# A nanobody on a winged helix-turn-helix domain: reading the interface position by position

Our target today is the ArnR1-like winged helix-turn-helix domain-containing protein from Geoglobus acetivorans. Every structure and every ranking in this talk is a computed prediction; none of it has been measured at the bench.

Here is the target, possibly one domain of the full protein: MKKRSELEIMISILEIARDEVLKTRIVYGSNLNFKIATRYIDRLSEMELIMKYRKEGKTYYKTTEKGLKFIRKYKEMF

And here is the nanobody we begin with: DVQLVESGGGLVQPGGSLRLSCAASESISKYYLLAWYRQGPGEQRELVAVIVGERSGAYADSVKGRFTISRDNAKNMVYLLMSNLRPEDTAVYYCNRFEGEPWGQGTQVTVSS

The predicted pose of the binder on its target:
Amino acid sequence: MKKRSELEIMISILEIARDEVLKTRIVYGSNLNFKIATRYIDRLSEMELIMKYRKEGKTYYKTTEKGLKFIRKYKEMF
Amino acid sequence: DVQLVESGGGLVQPGGSLRLSCAASESISKYYLLAWYRQGPGEQRELVAVIVGERSGAYADSVKGRFTISRDNAKNMVYLLMSNLRPEDTAVYYCNRFEGEPWGQGTQVTVSS
Repeated sequence: MKKRSELEIMISILEIARDEVLKTRIVYGSNLNFKIATRYIDRLSEMELIMKYRKEGKTYYKTTEKGLKFIRKYKEMF
Repeated sequence: DVQLVESGGGLVQPGGSLRLSCAASESISKYYLLAWYRQGPGEQRELVAVIVGERSGAYADSVKGRFTISRDNAKNMVYLLMSNLRPEDTAVYYCNRFEGEPWGQGTQVTVSS
């Protein structure tokens, strides 16, 4: 099995969060552990590609419009 | 706002080489992702190469094996080394940290015999 690049991992997270999700969905969906997934999510948030917000006592994540455009541009490279 | 100034474009014959440079108005060491884009006549701006941290992240299939992205954080520069250039590479080239604003003016590359 080929080792995923950091860019592939970032895209995977953005794809998972197209619809509003909890962090656990990102962790399991991207095949990461919580510490690593948090680091990627923080970077993606800094780049404004994913947003996080509180709702009913839980923290949710959703890919931004900039994030969706980034996914499209990335895929168009291939 | 970070200002990005692209340079190094020009007129070159097919098969030729150019190195594009991108000078940033602030330290680029804080930008985890940097990229080169290009826009041909009547086309949308397309992503050509991405560098993540100090490593090459990805290249568009149309340029793979011919272009190399690099960064020099000490000089606040991003580079795109282009070799074996083709007429299809004719475009205005831009550097950016992703789809961020603002965009620079770009640098024109024209590949023609």

Residues are numbered straight along each chain, not by an antibody scheme.

Let's look at how the starting design sits. The target offers a greasy strip, L7, M10, M47, F70 and M77, bordered by charge: E6 and R43 on one side, K69 and K73 on another. In the binder's CDR1, Y32 hydrogen-bonds to E6 and R43, while L33 packs on M10, M47 and F70. In CDR2, V50 and V52 cover L7. In CDR3, F98 rests on M47, and E99 forms a salt bridge with K69. The framework helps too: L47 and A60 meet M77, the backbone of R45 hydrogen-bonds to K73, and D61 pairs backbone to backbone with M77.

Each trial is compared with the parent sequence, the best design so far, and its replacements are kept only if it ranks better.

## CDR1 position 32, facing E6 and R43

Trial 1 makes two replacements, Y32→P and G100→S. In the parent sequence, binder Y32 hydrogen-bonds to target E6 and R43 and packs on M10 and R43. G100, in CDR3, has no steady contact. The pair ranks about level with the parent, which stays as it is. P32 now touches only M47, and S100 still touches nothing steadily. Elsewhere, S56 picks up a hydrogen bond to E6, while R45 loses its backbone bond to K73. Perhaps these shifts roughly cancel out.

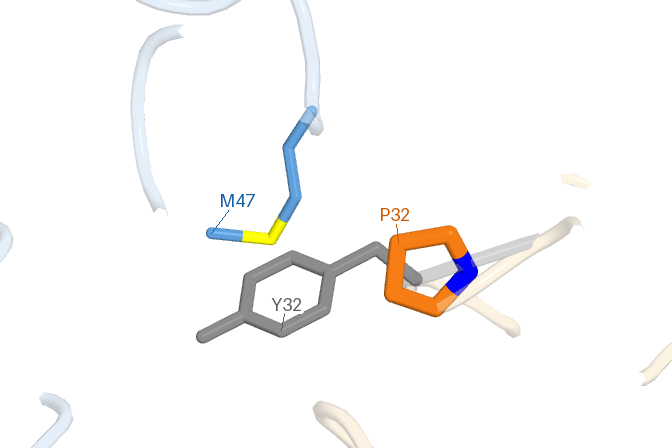
Trial 1, Y32→P, near target M47: old side chain gray, new one orange, target residue blue, with the old binder laid onto the new pose. Only one of the repeated predictions is pictured each time, with dashes for its possible hydrogen bonds; only those that persist from model to model count as bonds in the text.

Trial 2 returns to Y32 with Y32→M, alongside E99→D in CDR3. Y32 has the contacts we just saw, and E99 packs on K69 and K73 and holds its salt bridge with K69. The predicted effect is negative, and neither replacement is kept. The model gives no trustworthy placement for this variant, so new contacts can't be read. One plausible factor is that methionine is nonpolar and can't replace tyrosine's hydrogen bonds, but the shorter acid at 99 may matter as well.

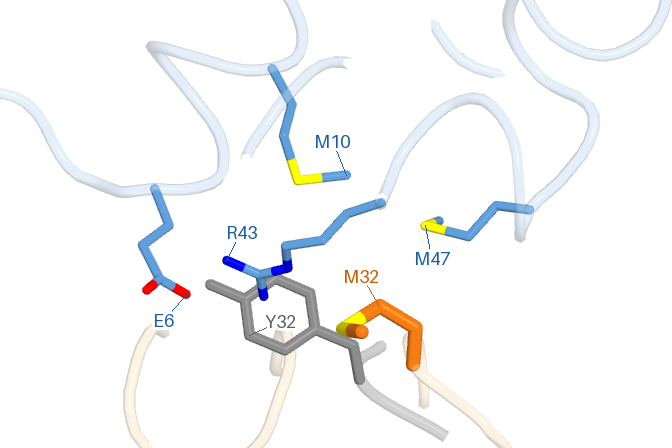
Trial 2, Y32→M, with target residues E6, M10, R43 and M47.

Trial 3 moves to CDR2, with V52→F and Y59→V. V52 packs on E6 and L7; Y59 only grazes M77 and F78. There is no clear change in rank, and the parent sequence carries on. F52 does reach further, adding M10 and M47 to its contacts, and V59 grazes the same two residues as before. But Y32 loses its hydrogen bond to E6 and R45 its bond to K73, which may offset the extra greasy contact.

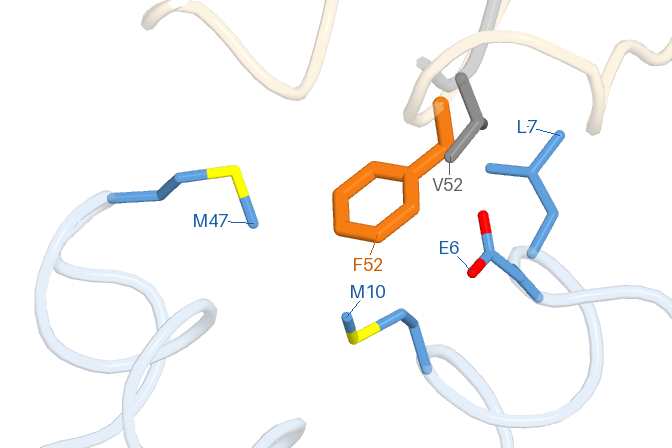
Trial 3, V52→F, with target residues E6, L7, M10 and M47.

Trial 4 brings Y32→W together with G57→T. Y32 still has its bonds to E6 and R43 and its packing on M10 and R43, while G57, in CDR2, brushes L7. This variant ranks better, so both replacements enter the parent sequence. W32 keeps the hydrogen bond to E6 and now packs on M10, Y40, R43 and M47. T57 has no steady contact. A larger aromatic surface suits this mix of greasy, aromatic and cationic neighbors, though the trial doesn't separate the two changes.

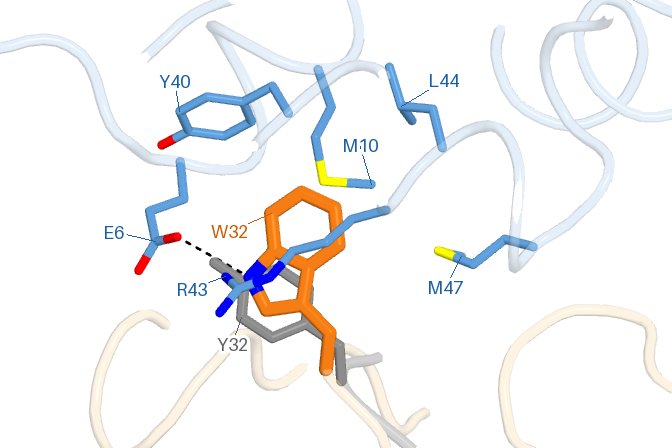
Trial 4, Y32→W, with target residues including E6, M10, Y40, R43 and M47.

## CDR1 and CDR3 over the greasy center

Trial 5 tests W32→H and L33→V. W32 has the broad contacts just described; L33 packs on M47 and F70. Predicted binding is weaker, and the parent sequence is unchanged. H32 retains the hydrogen bond to E6 and the packing on R43 and M47, but gives up M10 and Y40. V33 still packs on M47 and F70. The smaller ring at 32 probably covers less of the target, and the trimmed side chain at 33 could add to the loss.

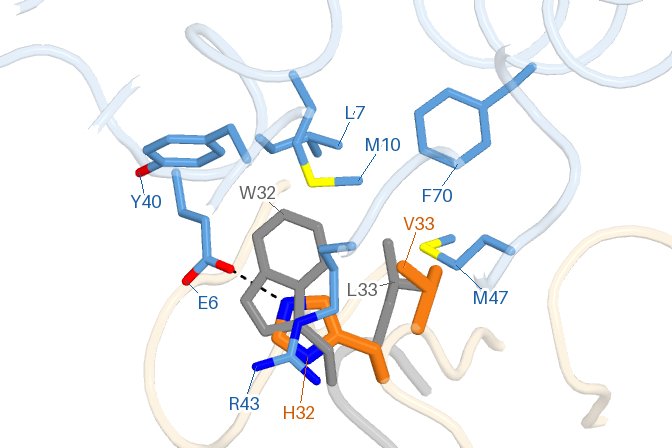
Trial 5, W32→H and L33→V, with target residues including E6, M10, Y40, R43, M47 and F70.

Trial 6 repeats L33→V, now paired with F98→N. L33 sits on M47 and F70, and F98 packs on L49, F70 and K73. This one ranks far worse and is dropped. No reliable pose comes out, so the new contacts are unknown. Since L33→V also appears in trial 5, with a smaller drop, suspicion leans toward N98: a polar amide is a poor match for L49 and F70. That remains an inference across two different pairs.

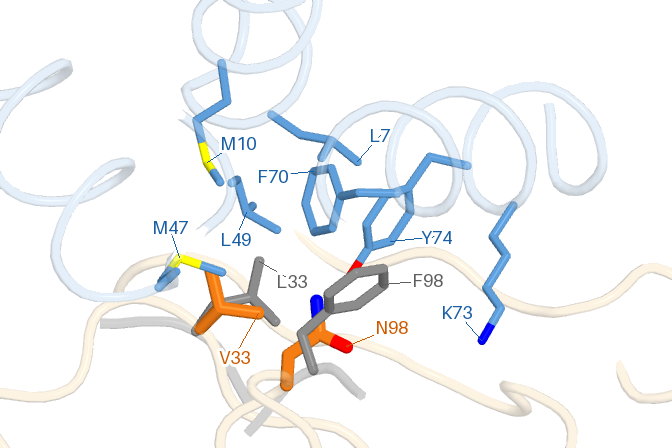
Trial 6, F98→N and L33→V, with target residues including M10, M47, L49, F70 and K73.

## The CDR2 edge and the CDR3 acid

Trial 7 takes A58→I and E99→P. A58, in CDR2, lightly touches L7 and M77. E99 packs on K69 and forms a salt bridge with it. The predicted effect is strongly negative, and the parent sequence stands. Again the pose is too uncertain to show what the new residues do. Proline removes the negative charge that faces K69, a likely cost, but the bulkier residue at 58 can't be cleared of blame.

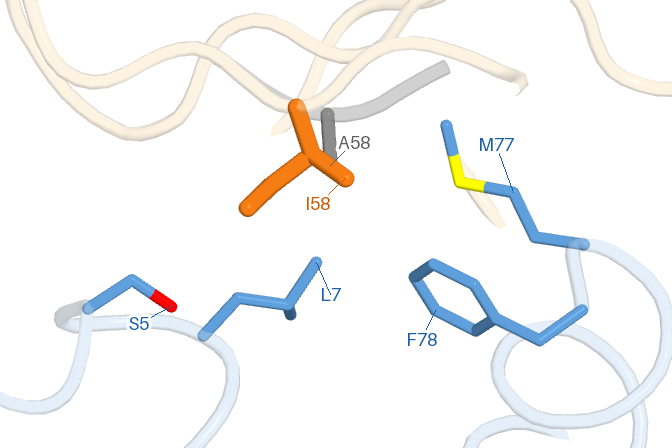
Trial 7, A58→I, with target residues S5, L7, M77 and F78.

Trial 8 pairs Y59→W with G100→L. Y59 grazes M77 and F78, and G100 has no steady contact. The variant ranks worse, so neither replacement is adopted. W59 only grazes the same two residues, L100 brushes K66, and E99 gains packing on K73. Nothing in these contacts explains the drop; what we can say is that added bulk at the two positions brings little new contact.

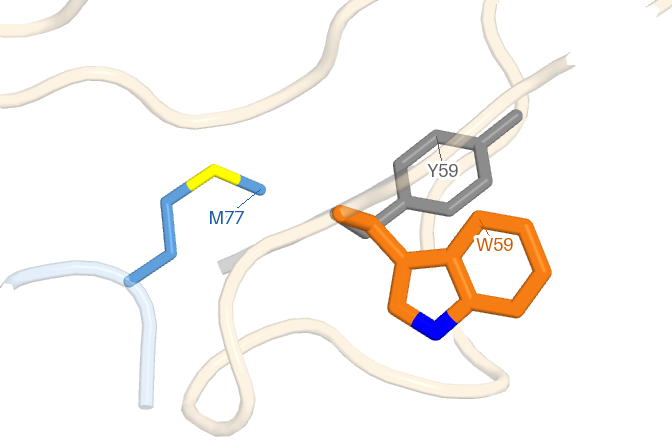
Trial 8, Y59→W, with target residue M77.

Trial 9 goes back to position 58 with A58→F, plus E99→D. A58 has its light touch on L7 and M77, and E99 its salt bridge with K69. Predicted binding is far weaker, and the parent sequence is retained. No dependable pose is available. Aspartate keeps the negative charge but is shorter, so it may not reach K69 as well; phenylalanine at 58 may equally be too large. The pair leaves both readings open.

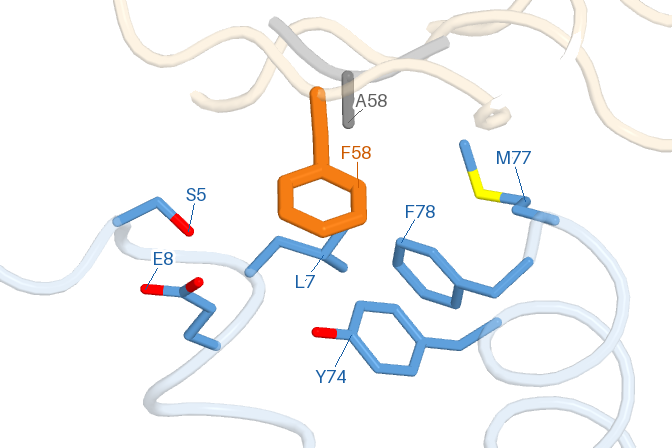
Trial 9, A58→F, with target residues including L7, Y74, M77 and F78.

Trial 10 stays in CDR2 with V50→T and S56→R. V50 grazes M77 here, and S56 lightly touches S5 and E6. The result ranks far below the parent sequence, which goes forward unaltered. With no confident placement, we can't see where T50 and R56 end up. Threonine is more polar than valine, a possible handicap beside M77. An arginine near E6 sounds attractive on charge alone, so the contacts don't explain the size of this loss.

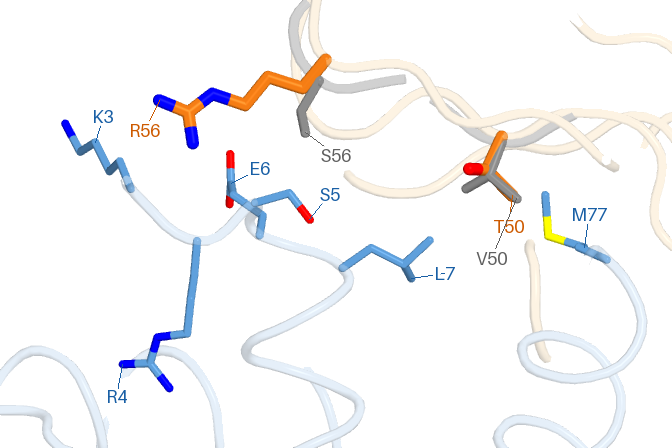
Trial 10, S56→R and V50→T, with target residues including S5, E6, L7 and M77, the variant laid onto the earlier design's pose.

Trial 11 puts an acid in CDR1 and removes one from CDR3: W32→E and E99→Q. W32 hydrogen-bonds to E6 and packs on M10, Y40, R43 and M47; E99 pairs with K69. The predicted effect is negative, and the design isn't taken up. E32 does form a salt bridge with R43, but its packing shrinks to M47. Q99, now uncharged, merely brushes K66. One new salt bridge apparently doesn't repay the lost aromatic surface and the lost pairing with K69.

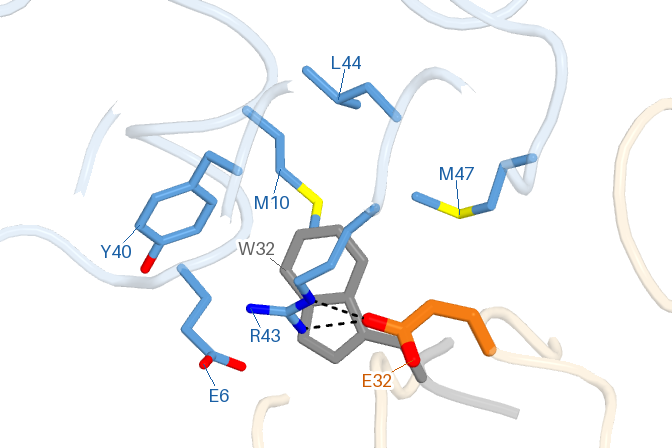
Trial 11, W32→E, with target residues including E6, M10, Y40, R43 and M47.

Trial 12 combines W32→P with T57→G. W32's contacts are as before, and T57 has none that are steady. The variant ranks far worse, leaving the parent sequence in place. P32 packs on M47 alone, and G57 still has no steady contact. Proline has neither the aromatic surface nor the hydrogen-bonding group of tryptophan. In trial 1 proline replaced tyrosine at little cost; here there may simply be more contact to lose.

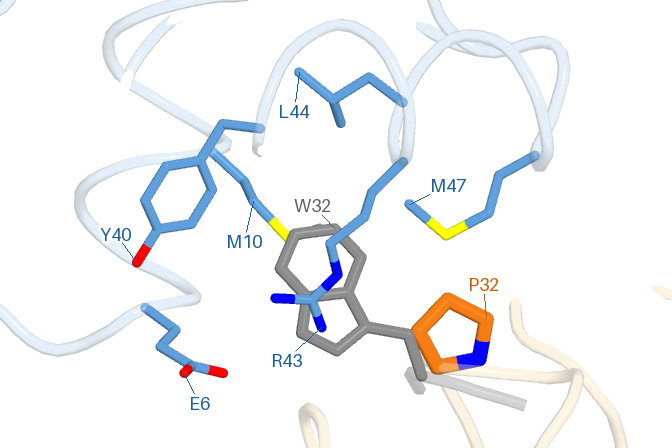
Trial 12, W32→P, with target residues including E6, M10, Y40, R43 and M47.

Trial 13 reintroduces S56→R, this time with E99→V. S56 lightly touches S5 and E6, and E99 holds K69. Predicted binding drops sharply, and both replacements are set aside. The model offers no firm pose. Valine can't form a salt bridge with lysine, which fits the loss, but R56 is also present in the other steep drop, trial 10, so either could contribute.

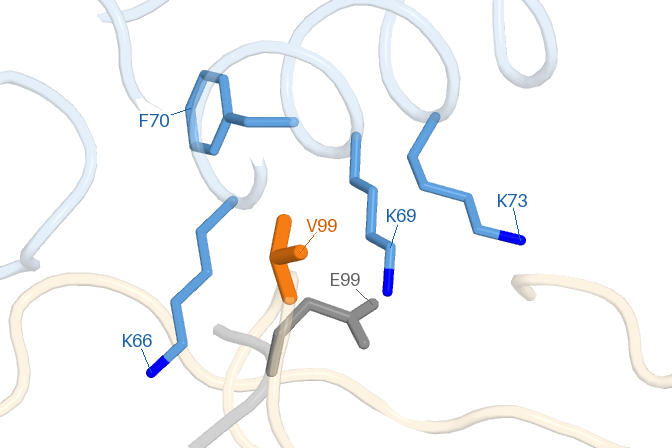
Trial 13, E99→V, with target residues K66, K69, F70 and K73.

## The CDR2 floor, the E6 corner and CDR3

Trial 14 pairs V50→I with F98→A. V50 grazes M77, while F98 packs on L49, F70 and K73. The predicted effect is positive, and I50 and A98 join the parent sequence. I50 now packs on L7, Y74 and M77; A98 still meets L49 and F70; and L47 adds F70 and Y74. There are losses as well: W32's hydrogen bond to E6 and E99's salt bridge with K69. The larger greasy side chain at 50 probably helps, but the pair can't be split.

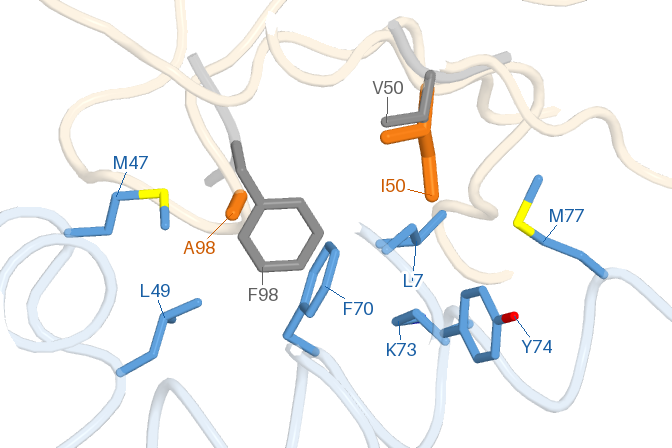
Trial 14, F98→A and V50→I, with target residues including L7, L49, F70, Y74 and M77.

Trial 15 makes L33→S and G53→Y. L33 packs on M10, M47 and F70, and G53, in CDR2, lightly touches E6. This ranks far worse, and the parent sequence remains. The pose is unreliable, so the new contacts stay hidden. Serine is small and polar, a poor replacement for leucine against three nonpolar residues. Whether Y53 adds to the damage is unresolved.

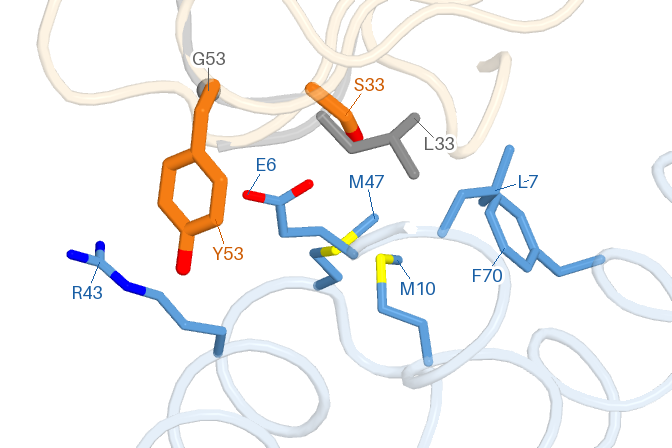
Trial 15, L33→S and G53→Y, with target residues including E6, M10, M47 and F70.

Trial 16 has I50→E and G53→R. I50 packs on L7, Y74 and M77, and G53 touches E6 lightly. The prediction is strongly negative, and the parent sequence doesn't change. No confident pose emerges. A charged glutamate where isoleucine met L7 and M77 is a likely problem, though this trial alone can't rule out R53.

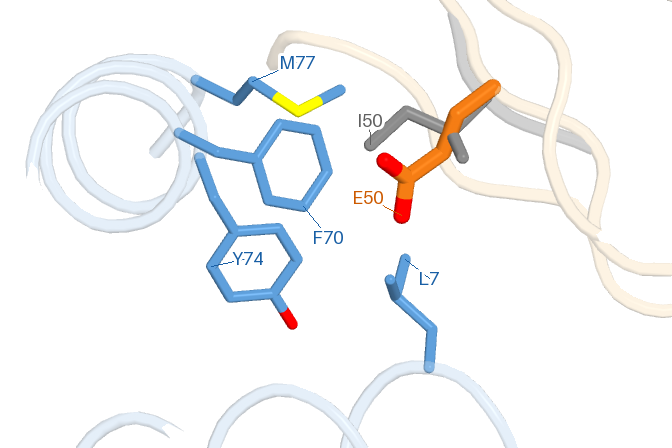
Trial 16, I50→E, with target residues L7, F70, Y74 and M77, the variant laid onto the earlier design's pose.

Trial 17 tries the other acid, I50→D, with E99→S. I50 has the same greasy contacts, and E99 packs on K66, K69, F70 and K73. Once more the variant ranks far worse and is discarded, without a usable pose. Aspartate brings charge to a nonpolar site, while serine takes charge away from a lysine-rich one. Both plausibly hurt, and their shares are unknown.

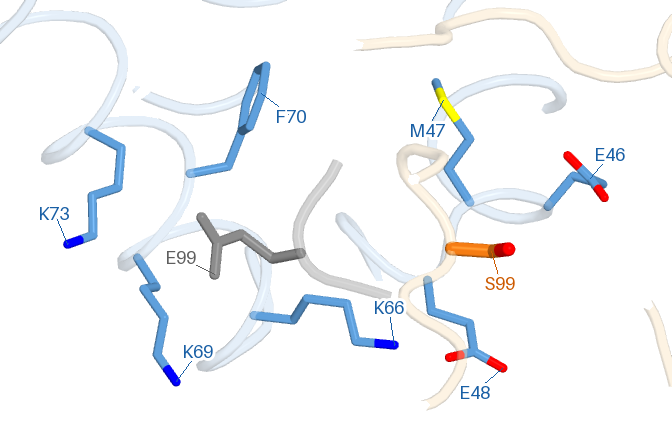
Trial 17, E99→S, with target residues including K66, K69, F70 and K73, the variant laid onto the earlier design's pose.

Trial 18 returns to G53→R, now with G100→A. G53 lightly touches E6, and G100 brushes K66. The variant ranks better, and both replacements are carried forward. R53 forms a salt bridge with E6, although it also sits near the like-charged R39. A100 still just brushes K66, and W32 gains packing on R39. Opposite charges at 53 and E6 are the likeliest benefit. R53's success here also shifts suspicion for trial 16 toward E50.

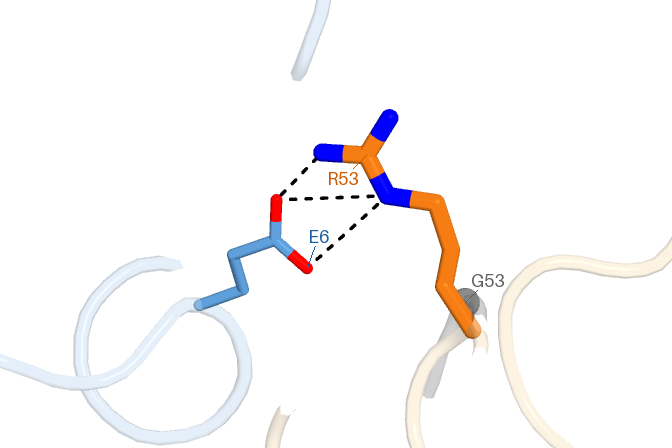
Trial 18, G53→R, with target residue E6.

## The finished interface

The overall best is the design from trial 18, which ranks far better than the start. It carries Y32→W, V50→I, G53→R, G57→T, F98→A and G100→A: DVQLVESGGGLVQPGGSLRLSCAASESISKYWLLAWYRQGPGEQRELVAIIVRERSTAYADSVKGRFTISRDNAKNMVYLLMSNLRPEDTAVYYCNRAEAEPWGQGTQVTVSS

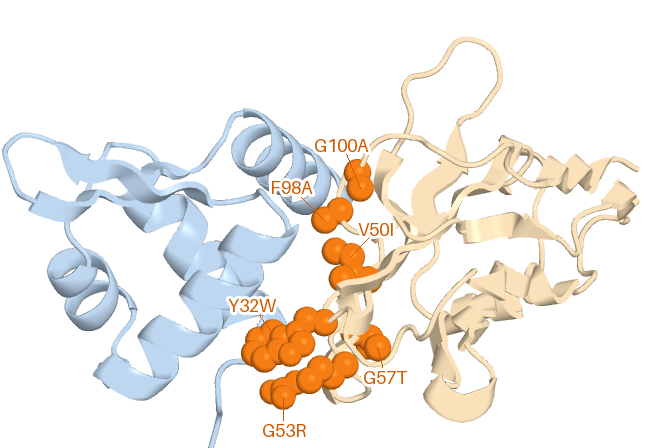
The whole final complex, target pale blue and binder pale orange, with the side chains that differ from the start as orange spheres.

So what does this target want from a binder? The predictions favor a greasy core with charges matched around it.

At position 32, they favor a large aromatic. Tryptophan, over Y40, R43 and R39, sits in every improved design, while histidine, glutamate and proline all lose ground when they replace it. At 33, leucine over M10 and F70 looks worth keeping, since valine and serine appear only in losing pairs. Position 50 favors a nonpolar side chain big enough to reach L7, Y74 and M77; threonine, glutamate and aspartate all accompany steep drops. At 98, small, nonpolar alanine is tolerated against L49 and F70, whereas asparagine is suspect.

Charge matters at the rim. Arginine at 53 suits E6, yet arginine at 56 appears only in poor variants, so position counts as well as charge. Glutamate at 99 suits the lysines K66 and K69, and each of its replacements, even aspartate, falls in a losing pair. Because a partner changed every time, that is a strong hint, not proof.

What to avoid, then: polar or acidic groups against the greasy strip, loss of the acid at 99, and, more tentatively, bulk at 58. The framework contacts of R45, L47, A60 and D61 were never varied, so the safest course is to leave them alone.